Fitting a nanobody to a winged helix-turn-helix protein

This site asks a binder to cover small and nonpolar side chains on a helical surface while accommodating the acidic groups and exposed backbone around them. It belongs to a winged helix-turn-helix domain-containing protein from Planctomycetota, and the binder is a nanobody. All structures and changes in binding described here are computed, with none measured.

Target sequence: MTTATSTDSATFEMISRIGETAGAIWATLQVDGPMSLSRLVKQIGLPRDQVMQAIGWLAREDKLAFEDNGRNRLVCLREAT

Starting nanobody: QLQLVETGGGLVKPGGSLRLSCVVSGFPLRYLIFAWVRQAPGKELEWVSTIRPLFNRIYYEDSVRGRFTISTDNAKNTLYLQMSSLKPEDTAVYYCARRRGFIPGSISGLGPWGQGTQVTVSS

This is the structural model for those sequences.
């Protein structure tokens, strides 16, 4: 037994959780439209750190836009063309 | 867009069983939160059950706990409510709805809704 095996299992679990959380975020924005980050975290109902990790994943995949409406930054889906 | 259609209602004797189906179209249901609610004749809407499929979080109103089971089939994009040990007080129109936000027992923040399916428990 080595620490590499434990690390691989932990890595797989975290990557899977990020992917699932990203799916939930994507679905929420698709159905409900743009919203503030704080409202999104509340609607998703998962730990903020977990939501932020998934937002980073979606942003890296070029799926998000961030728009400032003066008081709040809104998280939006980038529209496909 | 997101649409929900309930089926499976009917007439059943007390102590009987019935399975309601809610076919979800327009979006994969596994990423969203869903609820069953019901409305008995002359009464207000009553929350029955909530499911968050992605994380397998399931909640029931106290009067149905142990008798009703909410579940999903992701391949068919369908939500189910298995009802057992049915009582006359379970008589109602049953609705499935998408839940916005995660307040499992609330009837606020629901929509879109299905059109409902009648369940009648009578001798």
């Amino acid at each position: 037994m080595t620490t590499a095996t434990s690390t691989d299992s932990a890595t797989f679990e975290m990557i899977s959780r990020i992917g699932e959380t990203a799916g939930a975020i994507w679905a929420t924005l698709q159905v409900d439209g743009p919203m503030s980050l704080s409202r999104l975290v509340k609607q998703i109902g998962l730990p903020r750190d977990q939501v932020m990790q998934a937002i980073g994943w979606l942003a890296r995949e070029d799926k998000l836009a961030f728009e400032d409406n003066g008081r709040n930054r809104l998280v939006c889906l980038r529209e496909a063309t | 867009q997101l649409q929900l259609v309930e089926t499976g209602g009917g007439l059943v004797k007390p102590g009987g069983s019935l399975r309601l189906s809610c076919v979800v179209s327009g979006f994969p249901l596994r990423y969203l939160i869903f609820a069953w609610v019901r409305q008995a004749p002359g009464k207000e809407l009553e929350w029955v059950s909530t499911i968050r499929p992605l994380f397998n979080r399931i909640y029931y109103e106290d009067s149905v706990r142990g008798r009703f089971t909410i579940s999903t089939d992701n391949a068919k994009n369908t939500l189910y409510l298995q009802m057992s040990s049915l009582k006359p007080e379970d008589t109602a129109v049953y609705y499935c709805a998408r839940r916005r936000g995660f307040i499992p027992g609330s009837i606020s923040g629901l929509g879109p809704w299905g059109q409902g399916t009648q369940v009648t428990v009578s001798s």

Numbering runs sequentially along each chain, without an antibody scheme. Each variant is made from the running best and compared with it.

The first variant combines L54V in CDR2 with F102N in CDR3. L54 rests against target E20, while F102 grazes target Q43. Computed binding goes up, and both substitutions are kept. V54 still meets E20, N102 lies against target G45, and binder R30 gains a salt bridge to E20 as binder R52 reaches target L46. Smaller side chains may let the loops settle closer, though neither can be credited alone.

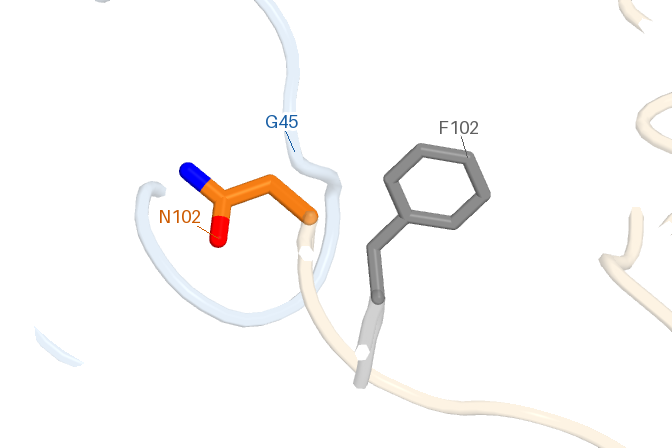
F102N beside target G45, with the old side chain gray, the new one orange and the target blue. The close-ups each come from a single predicted structure, whose polar contacts are dashed; the description keeps to bonds found in a majority of the models.

Next come F27A, I33K, R100K and S108D. In CDR1, F27 covers target W26, A27, Q30 and V31, and I33 brushes target I44. In CDR3, R100 lies against target Q43 and pairs with target D32, while S108 has no lasting partner. This variant is predicted to bind more tightly and becomes the running best. Binder A27 and K100 keep only light contacts and D108 makes none, but K33 hydrogen-bonds to the backbone of Q43. That bond may help offset the lost packing.

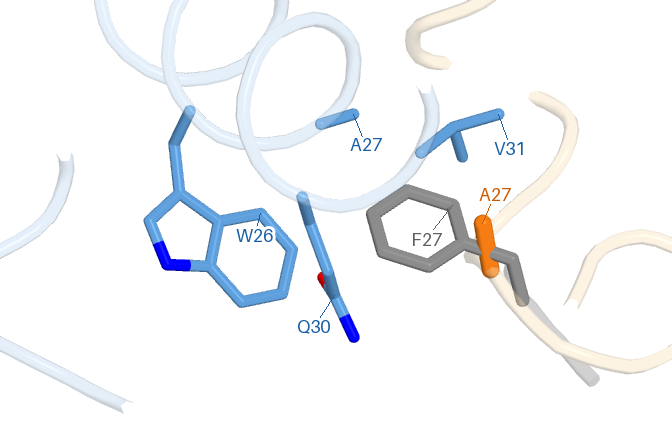
F27A with target W26, A27, Q30 and V31.

R52L and K100H replace an arginine that bonds to the backbone of target I44 and leans on target L46, and a lysine that skims target D32 and Q43. The modelled interaction gets much weaker, so neither is kept. H100 hydrogen-bonds to Q43, but L52 has no stable contact and binder F55 leaves target E20. Leucine may be too short to span the gap.

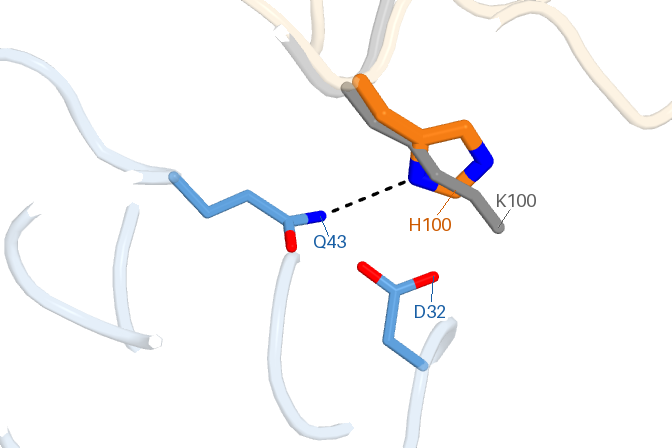
K100H with target D32 and Q43.

Y31R and L32T alter CDR1, where Y31 lies over target G23, A24 and A27, and L32 also meets that A27. By the model, the variant is far less likely to bind, and it is dropped. No reliable pose emerges. Glycine and alanine leave a flat helical patch, which probably suits a ring and a nonpolar neighbour better than these polar replacements.

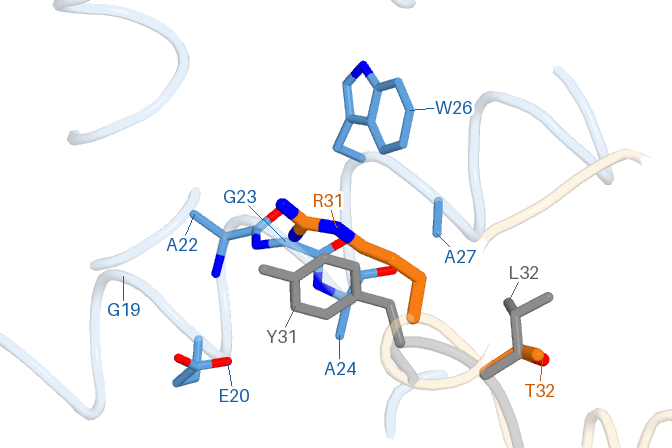
Y31R and L32T laid onto the earlier design's pose, near target G23, A24 and A27.

P28A removes a proline lying on target W26, while V54P introduces one at the contact with target E20. Computed binding falls sharply, and the running best stands. A28 loses W26. P54 touches target E20 and L46, and binder R57 bonds to the backbone of target G45, but binder R52 loses its backbone bond and binder N102 leaves G45. Either proline change could reshape a loop.

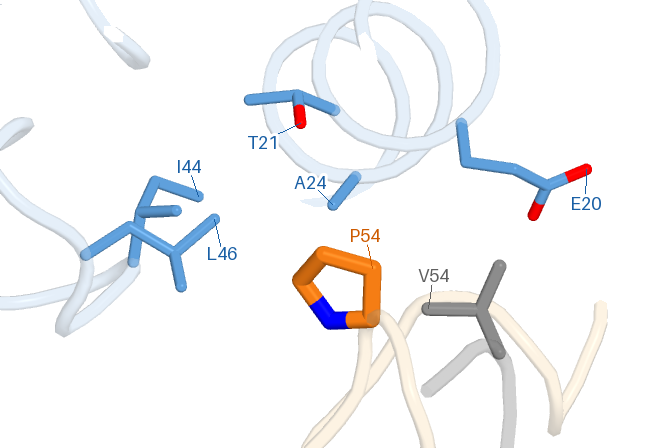
V54P with target E20, T21, A24, I44 and L46.

K100L, made alone, changes the lysine at the edge of target D32 and Q43. The variant is predicted to bind more weakly, so lysine stays. Leucine grazes the same residues, which suggests that a positive charge near D32 helps even without a steady salt bridge.

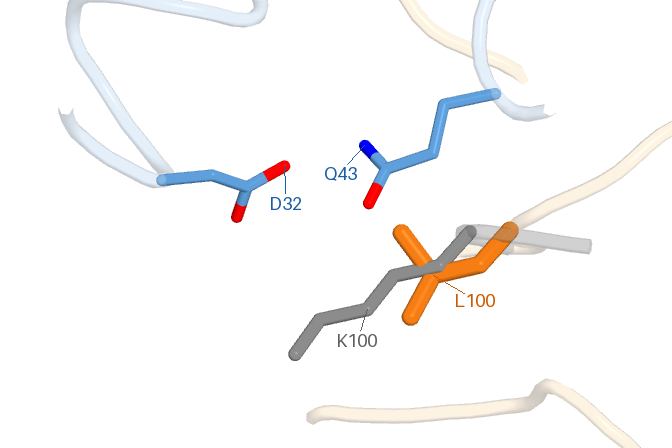
K100L with target D32 and Q43.

R52W puts an indole in place of the arginine that holds the backbone of target I44 and touches target L46. The modelled interaction gets stronger, and tryptophan is carried forward. W52 packs against both I44 and L46, although the backbone bond goes, as does the salt bridge from binder R30 to target E20. A broad ring plausibly covers this hydrophobic pair where the smaller leucine could not.

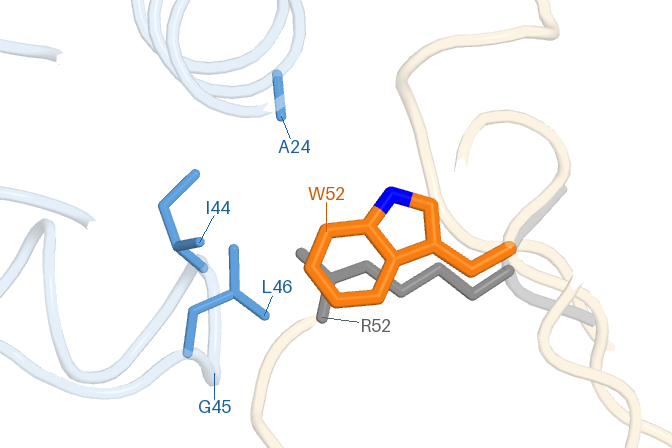
R52W with target A24, I44, G45 and L46.

K33Y, F55T, R98V and K100Y span all three CDRs. K33 now bonds to the backbone of target I44, and F55 sits on target E20, T21 and L46. R98 forms a salt bridge with target D32, and K100 skims target D32 and Q43. Computed binding drops steeply, and the set is discarded. The model cannot place this variant with confidence. Losing a ring and three positive charges together leaves several possible causes.

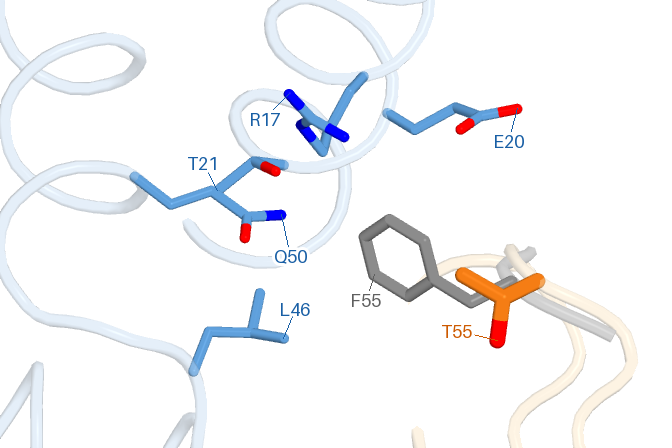
F55T laid onto the earlier design's pose, near target E20, T21 and L46.

Another variant brings together A27F, R57Q, K100N and N102K. Binder A27, R57 and K100 lightly touch target V31, L46 and the D32/Q43 pair respectively, and N102 rests on target G45. Binding becomes far less likely in the model, and none is retained. With no dependable pose, contacts cannot explain the result.

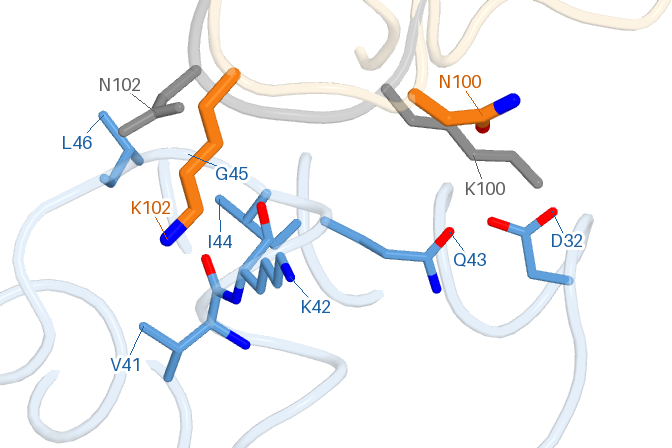
N102K and K100N laid onto the earlier design's pose, near target D32, Q43 and G45.

S106T adds a methyl group to a CDR3 serine with no lasting target contact. Computed binding is essentially unchanged, and serine stays. Threonine finds no partner either, as expected away from the interface.

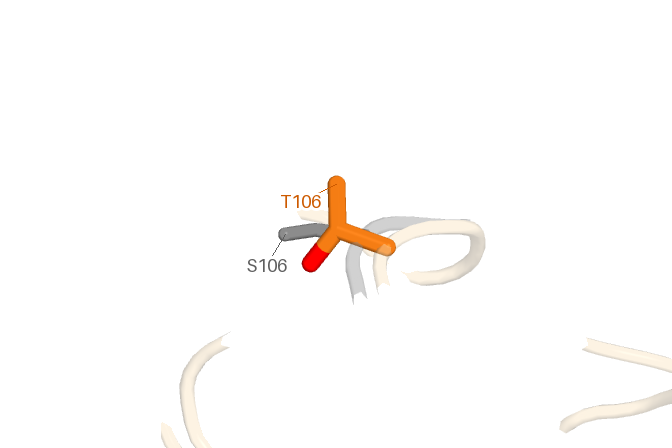
S106T, with no target residue close enough to draw.

L32T and F55L change the leucine on target A27 and the ring on target E20, T21 and L46. The pair is predicted to bind much more weakly and is set aside. T32 only grazes A27 and L55 loses T21, although binder P28 and R98 pick up target A27 and V31 respectively. Both replacements offer less nonpolar surface, which probably loosens the fit.

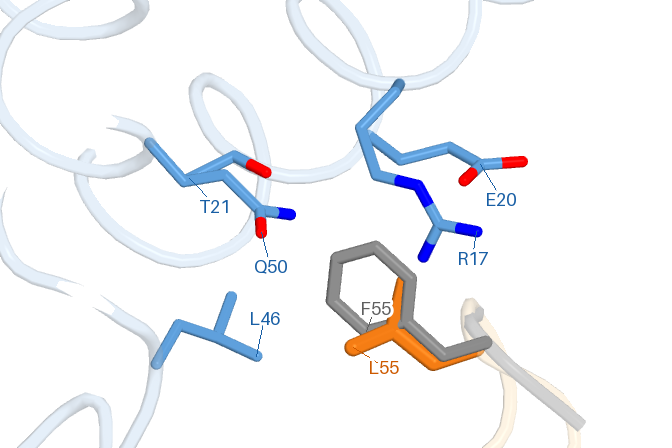
F55L with target R17, E20, T21, L46 and Q50.

F55Y adds a hydroxyl to that same ring, and G101A adds a methyl to a glycine whose backbone bonds to that of target Q43. The modelled interaction weakens greatly, leaving the running best in place. Y55 hydrogen-bonds to target T21 and keeps target L46, while binder R30 and Y31 engage target E20. However, A101 loses contact, and binder K33 loses its bond to target I44. The new polar contacts may not repay the lost backbone bonds, but the two effects cannot be separated.

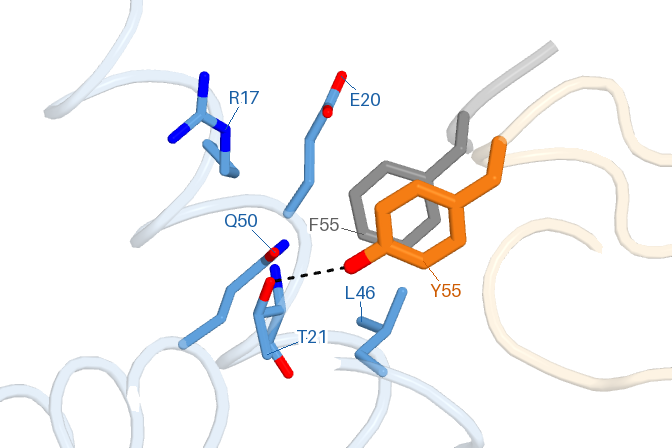
F55Y with target R17, E20, T21, L46 and Q50.

R30H, L32V, F55L and R98Y are made together. R30 brushes target E20, L32 meets target A27, F55 covers target E20, T21 and L46, and R98 pairs with target D32. By the model, this variant is much less likely to bind, and it goes no further. Its placement is uncertain, so smaller hydrophobes and lost charge pairing are only candidate explanations.

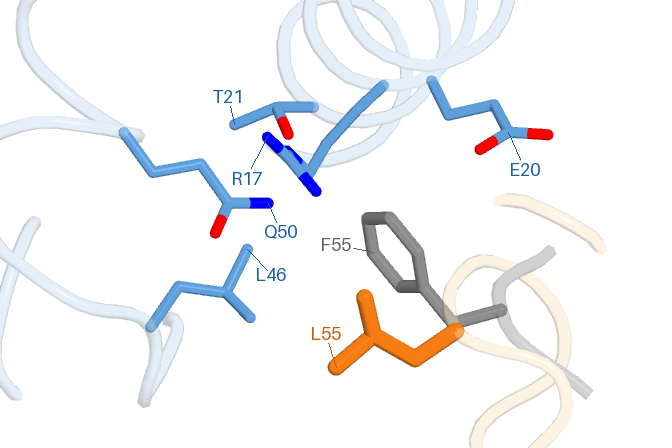
F55L laid onto the earlier design's pose, near target E20, T21 and L46.

Y31R now comes alone, replacing the ring that lies over target G23 and A24. Computed binding plunges, and tyrosine is retained. Again there is no trustworthy pose, and this time the substitution is isolated. The flat patch probably offers a flexible, charged arginine little in return for shedding water.

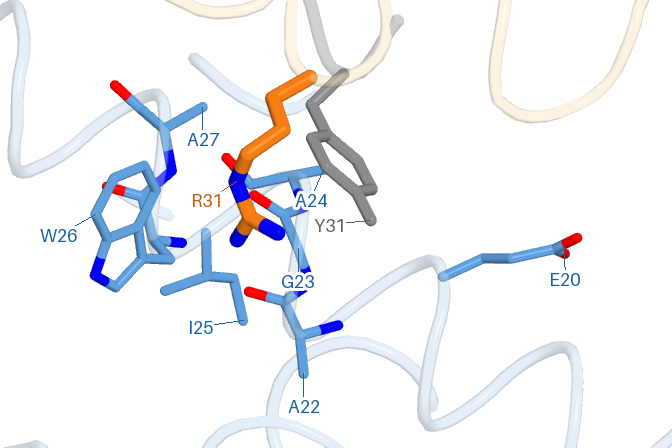
Y31R laid onto the earlier design's pose, near target E20, G23, A24 and A27.

A27V enlarges the binder alanine that grazes target V31, while F55L removes the ring from target E20, T21 and L46. The modelled interaction gets weaker, and neither is adopted. V27 gains target W26 and A27, and binder Y31 also reaches that alanine, but L55 keeps only L46. Binder W52 slides from target I44 to G45, and binder V54 leaves E20. Added CDR1 packing apparently fails to compensate for the disturbed CDR2.

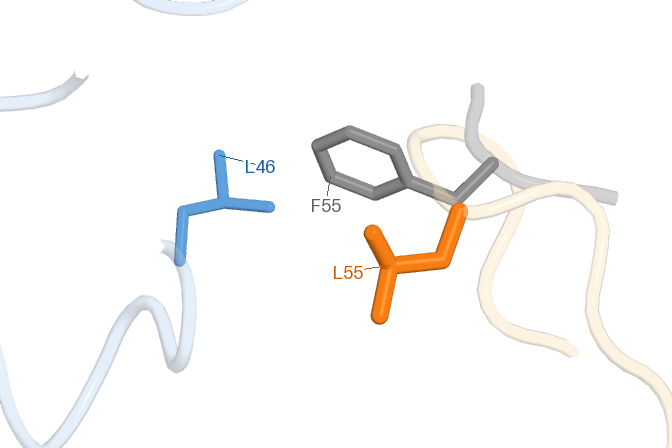
F55L beside target L46, with the old binder laid onto the new pose.

G101N and N102S change the glycine bonded to the backbone of target Q43 and the asparagine resting on target G45. Computed binding rises, and both join the running best. N101 only brushes Q43, but S102 hydrogen-bonds to the backbone of target K42, and binder R30 regains its salt bridge with target E20. CDR3 seems to exchange one hold on the helix end for another.

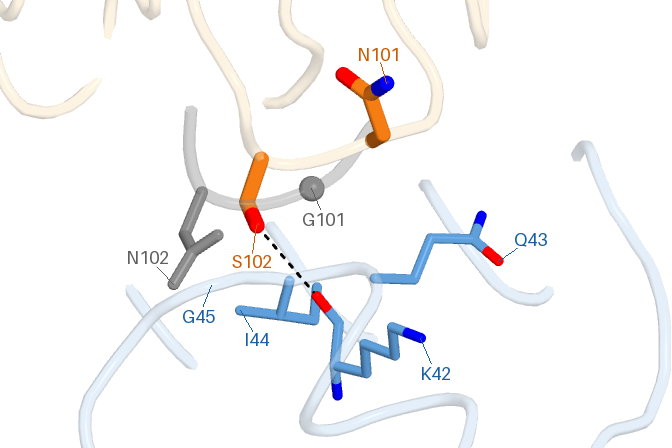
N102S and G101N with target K42, Q43, I44 and G45.

That variant is the best overall and is predicted to bind far more tightly than the start. It carries F27A, I33K, R52W, L54V, R100K, G101N, F102S and S108D.

Final nanobody: QLQLVETGGGLVKPGGSLRLSCVVSGAPLRYLKFAWVRQAPGKELEWVSTIWPVFNRIYYEDSVRGRFTISTDNAKNTLYLQMSSLKPEDTAVYYCARRKNSIPGSIDGLGPWGQGTQVTVSS

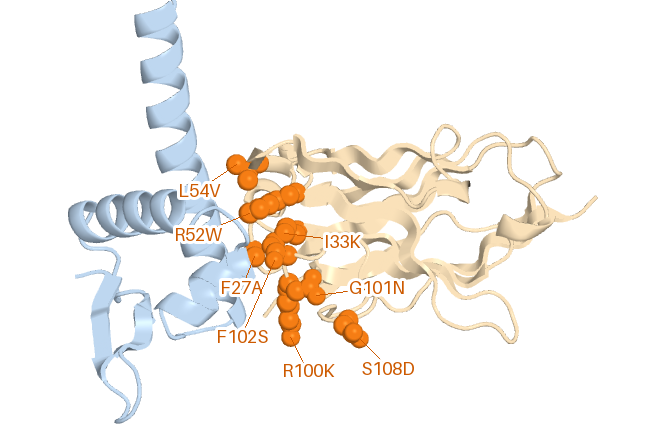
The final complex, with the target pale blue, the binder pale orange and side chains that differ from the start as orange spheres.

The predictions favor an aromatic and nonpolar centre on the binder: Y31 over target G23 and A24, W52 on target I44 and L46, and F55 across target E20, T21 and L46. Binder L32, P28 and V54 extend it onto target A27, W26 and E20 respectively. Single substitutions support the choices at 31 and 52, whereas the others rest on combined changes.

Around that centre, they favor positive charge facing the target's acids, with binder R30 at E20 and binder R98 and K100 near D32. They also favor hydrogen-bond donors, binder K33 and S102, along the target backbone from K42 to I44. The clearest things to avoid in the binder are arginine at 31 and leucine at 100. Every variant that replaces F55, L32 or R98 also lowers computed binding, though always alongside other substitutions.